# Substitutions in a nanobody designed against SdhE

The target is the FAD assembly factor SdhE from Gammaproteobacteria.

Target sequence: MDKNQLRWRCRRGMRELDEAMLAYIDHHFDSATKPERELFVELLSLQDPTLFRLITGKDTDEHFQPLVDKITQTLQQKAAL

Starting nanobody, numbered sequentially rather than by an antibody scheme: QVQLVESGGGLVQAGGSLRLSCAASGSISSKMDMGWYRQAPGKQRDFLAVIFVNGSTDYADSVKGRFTISRDNAKNTAYLQMNSLKVEDTAVYYCAAYDPDKYEDFYWGQGTQVTVSS

Modelled complex:
Amino acid sequence: MDKNQLRWRCRRGMRELDEAMLAYIDHHFDSATKPERELFVELLSLQDPTLFRLITGKDTDEHFQPLVDKITQTLQQKAAL
Amino acid sequence: QVQLVESGGGLVQAGGSLRLSCAASGSISSKMDMGWYRQAPGKQRDFLAVIFVNGSTDYADSVKGRFTISRDNAKNTAYLQMNSLKVEDTAVYYCAAYDPDKYEDFYWGQGTQVTVSS
Repeated sequence: MDKNQLRWRCRRGMRELDEAMLAYIDHHFDSATKPERELFVELLSLQDPTLFRLITGKDTDEHFQPLVDKITQTLQQKAAL
Repeated sequence: QVQLVESGGGLVQAGGSLRLSCAASGSISSKMDMGWYRQAPGKQRDFLAVIFVNGSTDYADSVKGRFTISRDNAKNTAYLQMNSLKVEDTAVYYCAAYDPDKYEDFYWGQGTQVTVSS
């Protein structure tokens, strides 16, 4: 799945979640390893409540947590601007 | 600036078919990727399908095999053929367009209601 396909699948209708996922695509996806890219695609398969809790720090998941941390770091950097 | 106008929505019985159209107009400097989302009352807007400028397509798993996206570049129009409709397909259907060369947000249509009755 390429970057353009992911951009369309990241639009889930929740502003903060959409911004975080799109920021990751724009800033990190091209430099990510193949396993990380595959993990990102897997992350997008989660239901919206589950994904939202991970991105906002309300829940953790050992499988996704390194990626979630990178996504939330990107969102924090964007919000500071 | 791009404007998107959806048409073709309406009331249909379960098992039936509808074809939605999305006509794009305005300042189109290049061909755009076009797609469809839907939003049921009280729910988030869900991705359904996209057709890219190069003609390739992508579909949400929930509609793959039942919905087909296509485009007519001469008319700047995208179509969504919806077959084997279910009551759970009831929603407002939104057209969206994205110019991969401009790094701007998506353009959105106003939506067309599709209602599937049992």

All structures and all changes in binding described here come from computation, not from measurement.

## Design 1: Asp33Tyr/Asp58Ser

In the starting nanobody, Asp33 of CDR1 lies against target Trp8, and Asp58 of CDR2 forms a salt bridge with target Arg9. This design enlarges the first to tyrosine and shortens the second to serine.

Predicted binding is reduced, and the parent sequence, meaning the best design so far, is kept. The variant has no reliable modelled placement. Crowding at target Trp8 and loss of the salt bridge are both plausible causes.

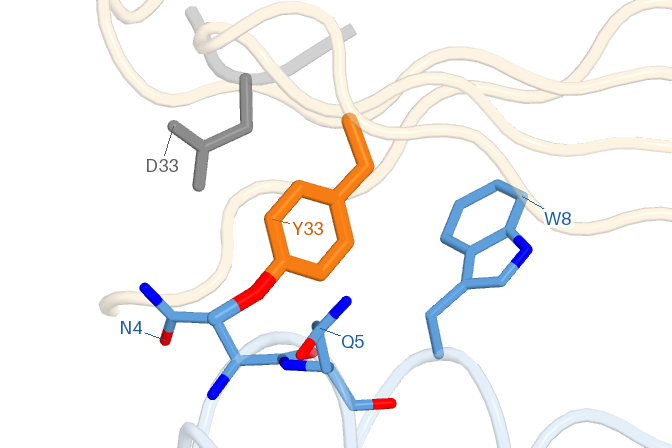
Asp33Tyr near target Asn4, Gln5 and Trp8, with the old side chain in gray, the new one in orange and target residues in blue. Throughout, dashed lines are the polar contacts of just the one model drawn; only those that persist from model to model count as bonds in the text.

## Design 2: Met34Phe

Binder Met34, in CDR1, only grazes target Trp8. Here it becomes phenylalanine.

The substitution is computed to be unfavorable and is dropped, with no dependable complex to inspect. This position usually points into a nanobody's core, so a rigid ring may disturb the support for neighboring interface residues.

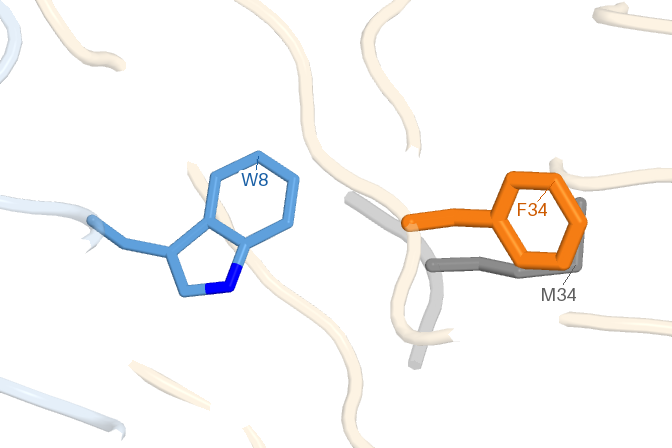
Met34Phe beside target Trp8.

## Design 3: Tyr59Phe

Tyr59 in CDR2 hydrogen-bonds to target Arg9 through its backbone. Phenylalanine removes only the side-chain hydroxyl.

Predicted binding is essentially unchanged, and the parent sequence stays. The backbone bond survives, although binder Gln44 loses contact with target Asp48. The hydroxyl probably matters little because it takes no part in that bond.

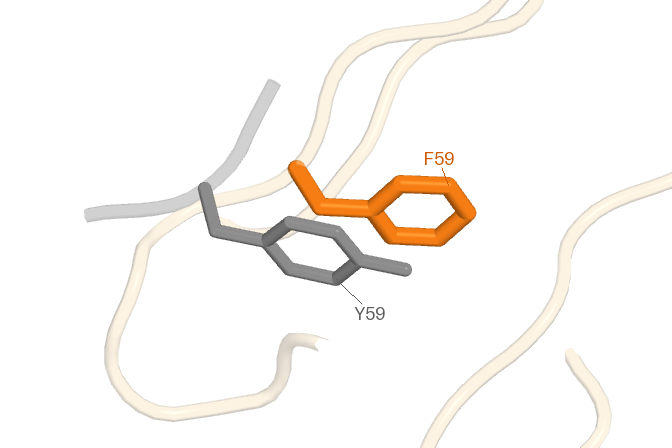
Tyr59Phe, with no target residue near enough to be drawn.

## Design 4: Gly35Tyr/Tyr59Phe

Gly35 in CDR1, in marginal contact with target Trp8, becomes tyrosine. Tyr59Phe is repeated at the residue whose backbone bonds to target Arg9.

This design scores below the parent sequence and cannot be placed with confidence. Since Tyr59Phe alone is tolerated, Gly35Tyr is the likelier cause. Glycine may leave room for target Trp8 that a large ring would fill.

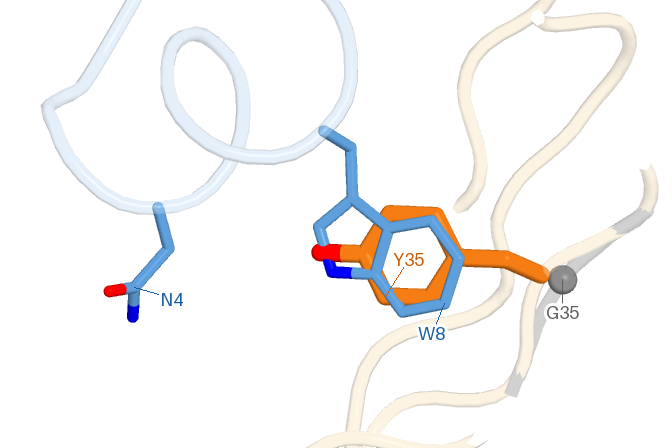
Gly35Tyr laid onto the parent's pose, with target Asn4 and Trp8.

## Design 5: Asp33Met/Asp58Trp/Phe106Trp

Binder Asp33 touches target Trp8, binder Asp58 pairs with target Arg9, and Phe106 of CDR3 rests against target Arg7, Trp8 and Arg11. The first becomes methionine and the other two tryptophan.

The combination is predicted to destabilize the complex and is not kept. Its contacts are uncertain, but trading two negative charges for bulk may suit this arginine-rich surface poorly.

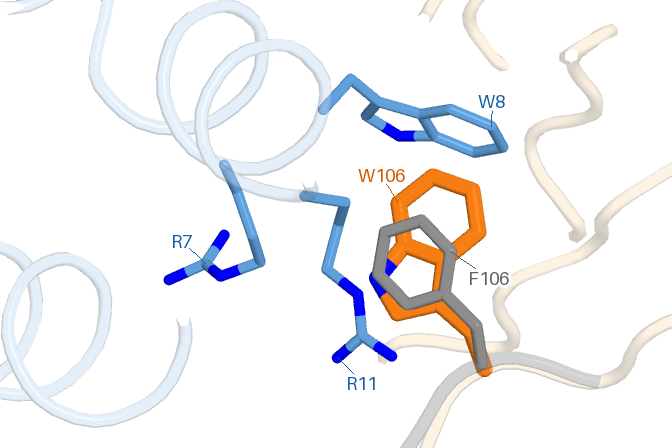
Phe106Trp laid onto the parent's pose, with target Arg7, Trp8 and Arg11.

## Design 6: Ala96Leu/Tyr98Asp

Two CDR3 residues change together. Ala96, which touches target Trp8, becomes leucine, and Tyr98, which lies against target Arg7 and Trp8, becomes aspartate.

Predicted binding is greatly improved, and this design becomes the parent sequence. Leu96 reaches both Trp8 and Arg11 of the target. Asp98 stays in contact with target Trp8 and forms salt bridges with target Arg7 and Arg11. Leucine plausibly fills space that alanine leaves empty, while aspartate offers a countercharge to two arginines at once, though their shares of the gain cannot be separated here.

The surrounding interface also adjusts. Binder Tyr37 gains a hydrogen bond to target Arg11, and binder Arg45 and Tyr103 meet target Gly13 and Asp26, respectively. Binder Asp105 gives up its salt bridge to target Arg11, and binder Phe106 leaves target Arg7 and Trp8.

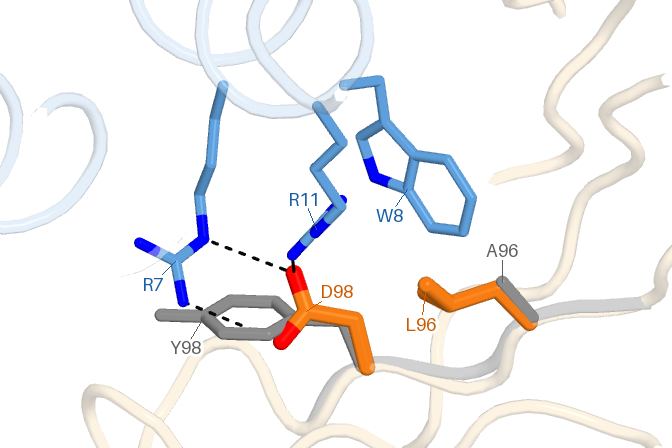
Ala96Leu/Tyr98Asp with target Arg7, Trp8 and Arg11, the old binder laid onto the new pose.

## Design 7: Leu96Ile

Binder Leu96, in contact with target Trp8 and Arg11, is exchanged for its isomer isoleucine.

The substitution is predicted to be severely damaging, and leucine stays. No reliable pose emerges. As the two residues match in size and are similarly hydrophobic, shape is the likely issue: isoleucine branches closer to the backbone and may fit poorly beside the target's indole ring.

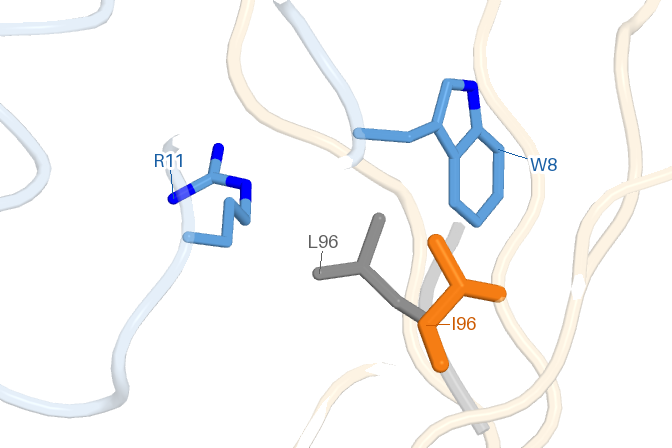
Leu96Ile with target Trp8 and Arg11.

## Design 8: Phe52Leu/Asp58His/Leu96Phe

In CDR2, Phe52 touches target Asn4 and Trp8, while Asp58 touches target Gln5 and pairs with target Arg9. They become leucine and histidine, and binder Leu96, beside target Trp8 and Arg11, becomes phenylalanine.

The design scores far below the parent sequence, and its placement is uncertain. A lost aromatic surface, a lost charge pair and crowding at position 96 could each contribute.

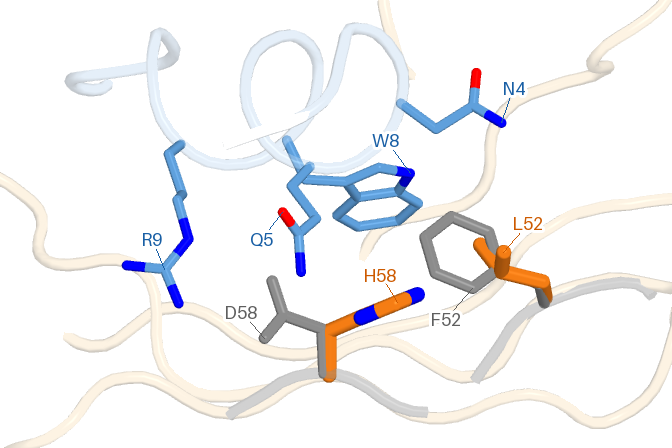
Phe52Leu and Asp58His laid onto the parent's pose, with target Asn4, Gln5, Trp8 and Arg9.

## Design 9: Leu96Ala/Pro100Val/Phe106Arg

Within CDR3, Leu96, which contacts target Trp8 and Arg11, reverts to alanine. Pro100, with no consistent target contact, becomes valine, and Phe106, now against target Leu22, becomes arginine.

Together these are computed to be highly unfavorable and are discarded. Without a trustworthy pose, the reasons remain inferences: alanine offers less packing, removing proline may loosen the loop, and arginine puts charge at a nonpolar contact.

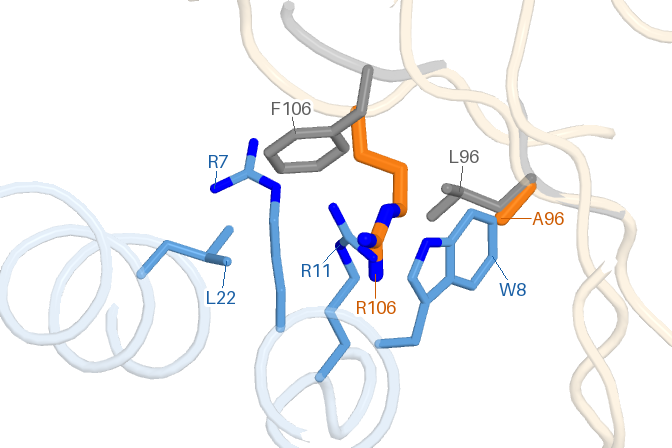
Phe106Arg and Leu96Ala laid onto the parent's pose, with target Arg7, Trp8, Arg11 and Leu22.

## Design 10: Asp33Val/Phe52Leu/Tyr59Phe

Binder Asp33 and Phe52 both border target Trp8, with Phe52 also touching target Asn4. They become valine and leucine, while binder Tyr59, backbone-bonded to target Arg9, again becomes phenylalanine.

Predicted binding is sharply reduced, with no well-defined complex, so the parent sequence stands. Given the earlier tolerance of Tyr59Phe, suspicion falls on one or both of the changes around target Trp8.

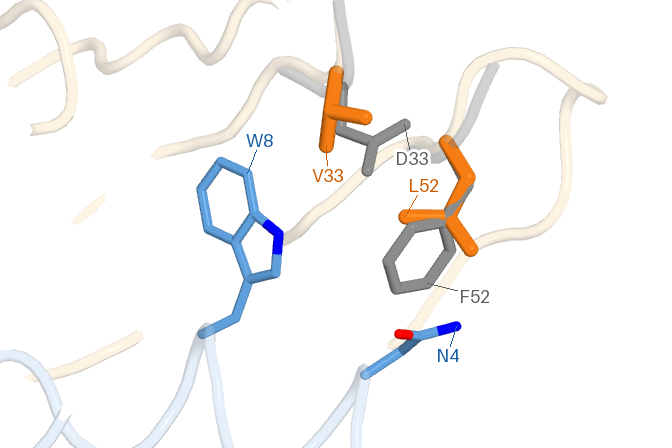
Phe52Leu and Asp33Val laid onto the parent's pose, with target Asn4 and Trp8.

## Design 11: Asp58Leu/Tyr59Arg

These CDR2 neighbors both hold target Arg9, Asp58 by a salt bridge and Tyr59 through its backbone. Asp58 also touches target Gln5. They become leucine and arginine.

The pair is predicted to destabilize the complex and is not carried forward. Leu58 still touches target Gln5, but both links to target Arg9 vanish, as does the hydrogen bond from binder Tyr37 to target Arg11. Removing an acid and adding a base probably makes this patch less hospitable to the target's arginine.

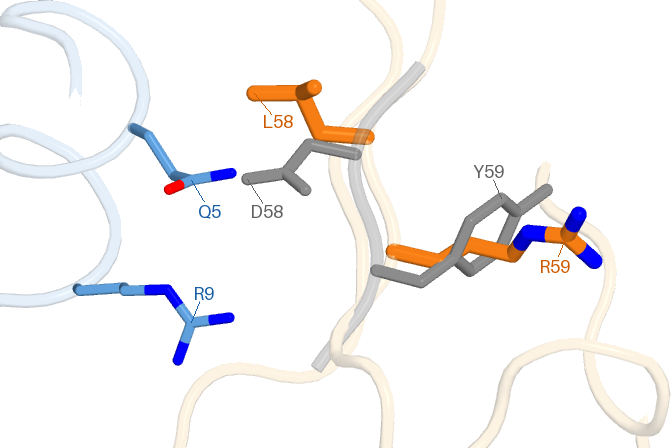
Asp58Leu/Tyr59Arg with target Gln5 and Arg9.

## Design 12: Met32Tyr/Phe52Trp/Tyr103Glu

Met32 in CDR1, which has no lasting target contact, becomes tyrosine. Binder Phe52, against target Asn4 and Trp8, becomes tryptophan, and Tyr103 in CDR3, against target Asp26, becomes glutamate.

This design scores above the parent sequence and replaces it. Tyr32 still makes no regular contact, and Trp52 keeps the partners that phenylalanine had. Glu103 forms a salt bridge with target Lys78 and a hydrogen bond with target His27, although it sits near the like charge of target Asp26. Elsewhere, binder Gln44 gains contacts with target Gln47 and Asp48, while binder Arg45 loses a backbone bond to target Arg12.

The new polar contacts offer a reasonable explanation, but the other two substitutions may also contribute.

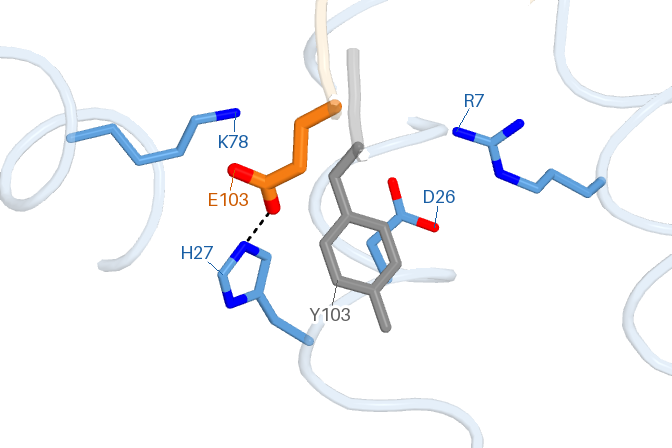
Tyr103Glu with target Arg7, Asp26, His27 and Lys78.

## Design 13: Gly35Pro/Phe106Leu

Binder Gly35, at the edge of target Trp8, becomes proline. Leucine replaces binder Phe106, which now lies among target Arg15, Asp18, Glu19 and Leu22 and bonds to that arginine through its backbone.

The change is predicted to be very damaging and is dropped. The complex is poorly defined. Proline may distort the binder's strand, and leucine may cover the broad target patch less well than a flat ring.

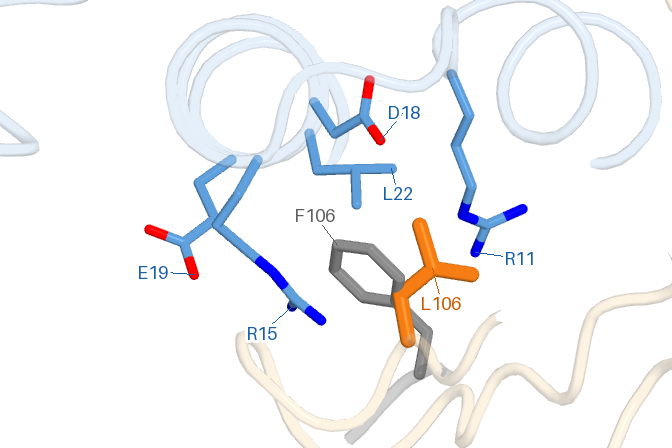
Phe106Leu laid onto the parent's pose, with target Arg11, Arg15, Asp18, Glu19 and Leu22.

## Design 14: Gly35Thr/Leu96Pro/Phe106Gly

Binder Gly35 and Leu96, both near target Trp8, become threonine and proline. Binder Phe106 becomes glycine, removing the ring that lies between target Arg15 and Leu22.

The design scores far below the parent sequence and yields no dependable placement. Two hydrophobic anchors are altered and backbone flexibility changes at all three sites, so packing and loop shape may both suffer.

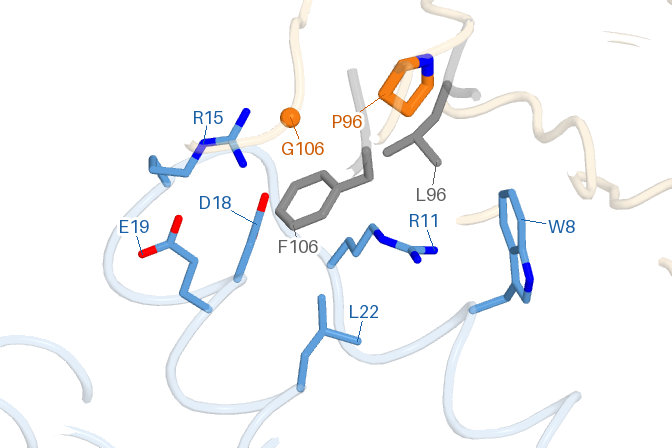
Phe106Gly and Leu96Pro laid onto the parent's pose, with target Trp8, Arg11, Arg15, Asp18, Glu19 and Leu22.

## Design 15: Glu103Leu

Binder Glu103 engages target His27 and Lys78 while lying near target Asp26. Leucine removes its charge, and with it both attraction and repulsion.

Predicted binding is much reduced, so glutamate is retained. Leu103 touches only target Asp26, and binder Glu104 now approaches that same acid. Binder Gln44 also loses the contacts it gained in Design 12. This single substitution suggests that the bonds to target His27 and Lys78 outweigh the cost of the nearby like charge.

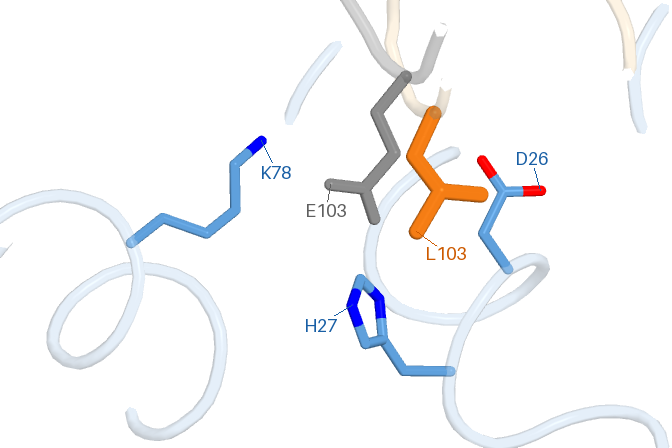
Glu103Leu with target Asp26, His27 and Lys78.

## Design 16: Glu104Asp

Glu104 in CDR3 forms a salt bridge with target Lys78 and lies near the negative charge of target Glu19. Aspartate carries the same charge on a chain one methylene shorter.

The substitution is computed to be favorable and joins the parent sequence. Asp104 keeps the salt bridge, gains a hydrogen bond from its backbone to target Arg15, and rests against target Glu19 despite their like charges. The shorter side chain may let the loop settle closer without breaking the charge pair.

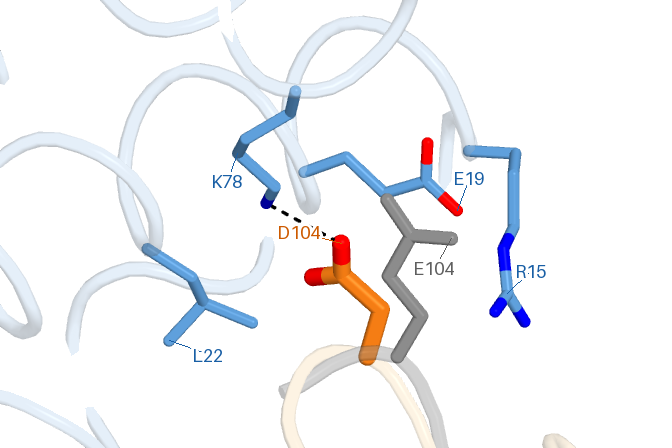
Glu104Asp with target Arg15, Glu19, Leu22 and Lys78.

## Design 17: Asp33Ser/Tyr59Val

Serine replaces binder Asp33, against target Trp8, and valine replaces binder Tyr59, whose backbone bonds to target Arg9.

Predicted binding is reduced, and neither is kept. Ser33 adds a hydrogen bond to target Trp8, and Val59 preserves the backbone bond. Among other shifts, however, binder Trp52 leaves target Trp8 and meets target Gln5, and binder Asp98 fits less closely against target Arg11. The new bonding may not repay the lost packing.

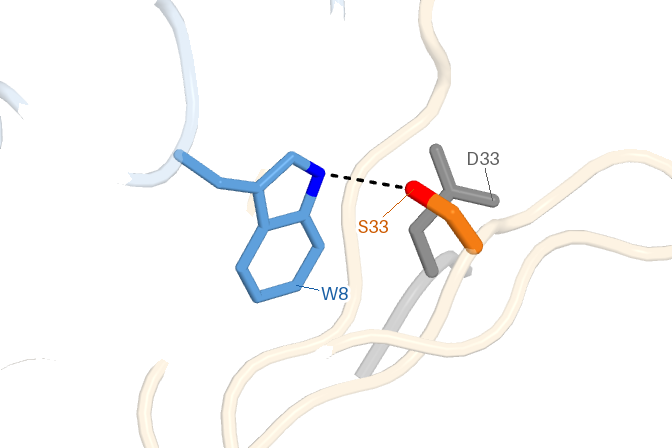
Asp33Ser beside target Trp8.

## Design 18: Leu96Val/Asp104Gln

Binder Leu96, against target Trp8 and Arg11, becomes valine. Binder Asp104, which contacts target Arg15, Glu19 and Lys78, becomes neutral glutamine.

The pair is predicted to destabilize the complex strongly and is discarded. No pose is reliable. Valine branches near the backbone, as isoleucine does, and glutamine cannot form the salt bridge to target Lys78, so either could be responsible.

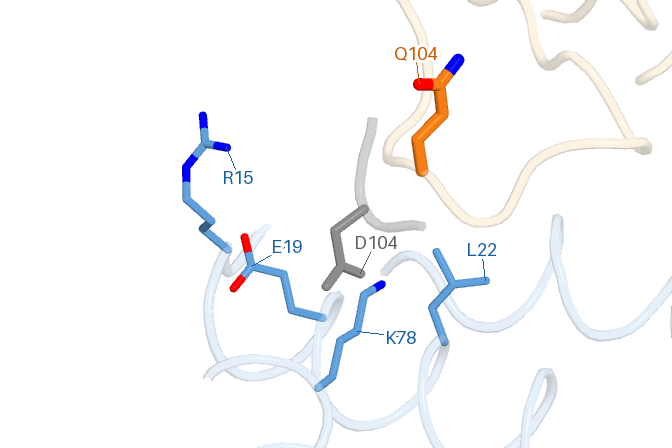
Asp104Gln with target Arg15, Glu19, Leu22 and Lys78.

## Design 19: Phe106Arg

Binder Phe106 sits among target Arg11, Arg15, Asp18, Glu19 and Leu22. Arginine is now tried here on its own.

It is computed to be highly unfavorable, leaving no convincing complex, and phenylalanine stays. Although the site includes acids, it also holds arginines and a leucine. It probably favors a neutral ring lying across the nonpolar parts of these side chains.

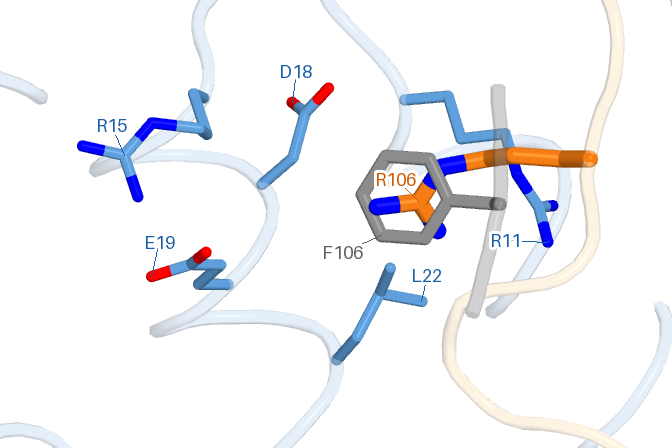
Phe106Arg with target Arg11, Arg15, Asp18, Glu19 and Leu22.

## The resulting nanobody

Design 16 is the best overall, carrying Met32Tyr/Phe52Trp/Ala96Leu/Tyr98Asp/Tyr103Glu/Glu104Asp. Its predicted binding is far better than that of the starting nanobody, and its interface is modelled with confidence.

Final sequence: QVQLVESGGGLVQAGGSLRLSCAASGSISSKYDMGWYRQAPGKQRDFLAVIWVNGSTDYADSVKGRFTISRDNAKNTAYLQMNSLKVEDTAVYYCLADDPDKEDDFYWGQGTQVTVSS

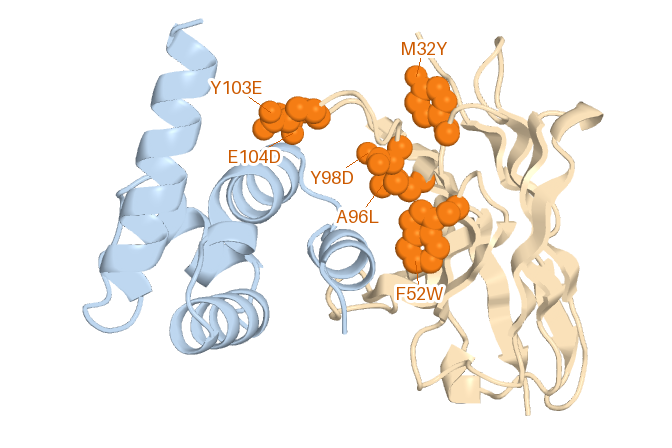
The whole final complex, with the target in pale blue, the binder in pale orange and side chains that differ from the start as orange spheres.

## What SdhE wants from a binder

The predictions favor a close-fitting, largely hydrophobic enclosure for target Trp8, built from binder Tyr37, Phe47, Val50, an aromatic residue at 52 and Leu96. Shape matters at 96, where even isoleucine is strongly disfavored. They also favor Phe106 against the target patch that includes Arg15 and Leu22, with framework Gln44, Arg45 and Trp108 extending the binder's footprint.

Around these contacts, the predictions favor acids facing the target's basic residues: binder Asp58 for target Arg9, Asp98 for target Arg7 and Arg11, and Glu103 and Asp104 for target Lys78. Single substitutions support glutamate over leucine at 103 and the shorter acid at 104, whereas the evidence for 52, 58 and 98 comes from combined changes.

The clearest things to avoid in the binder are phenylalanine at 34, branching near the backbone at 96, a hydrophobic replacement for Glu103 and arginine at 106. Every design that replaces Asp33, Gly35 or Asp58 also has reduced predicted binding, so keeping them is the favored choice, although none of those changes is tested alone.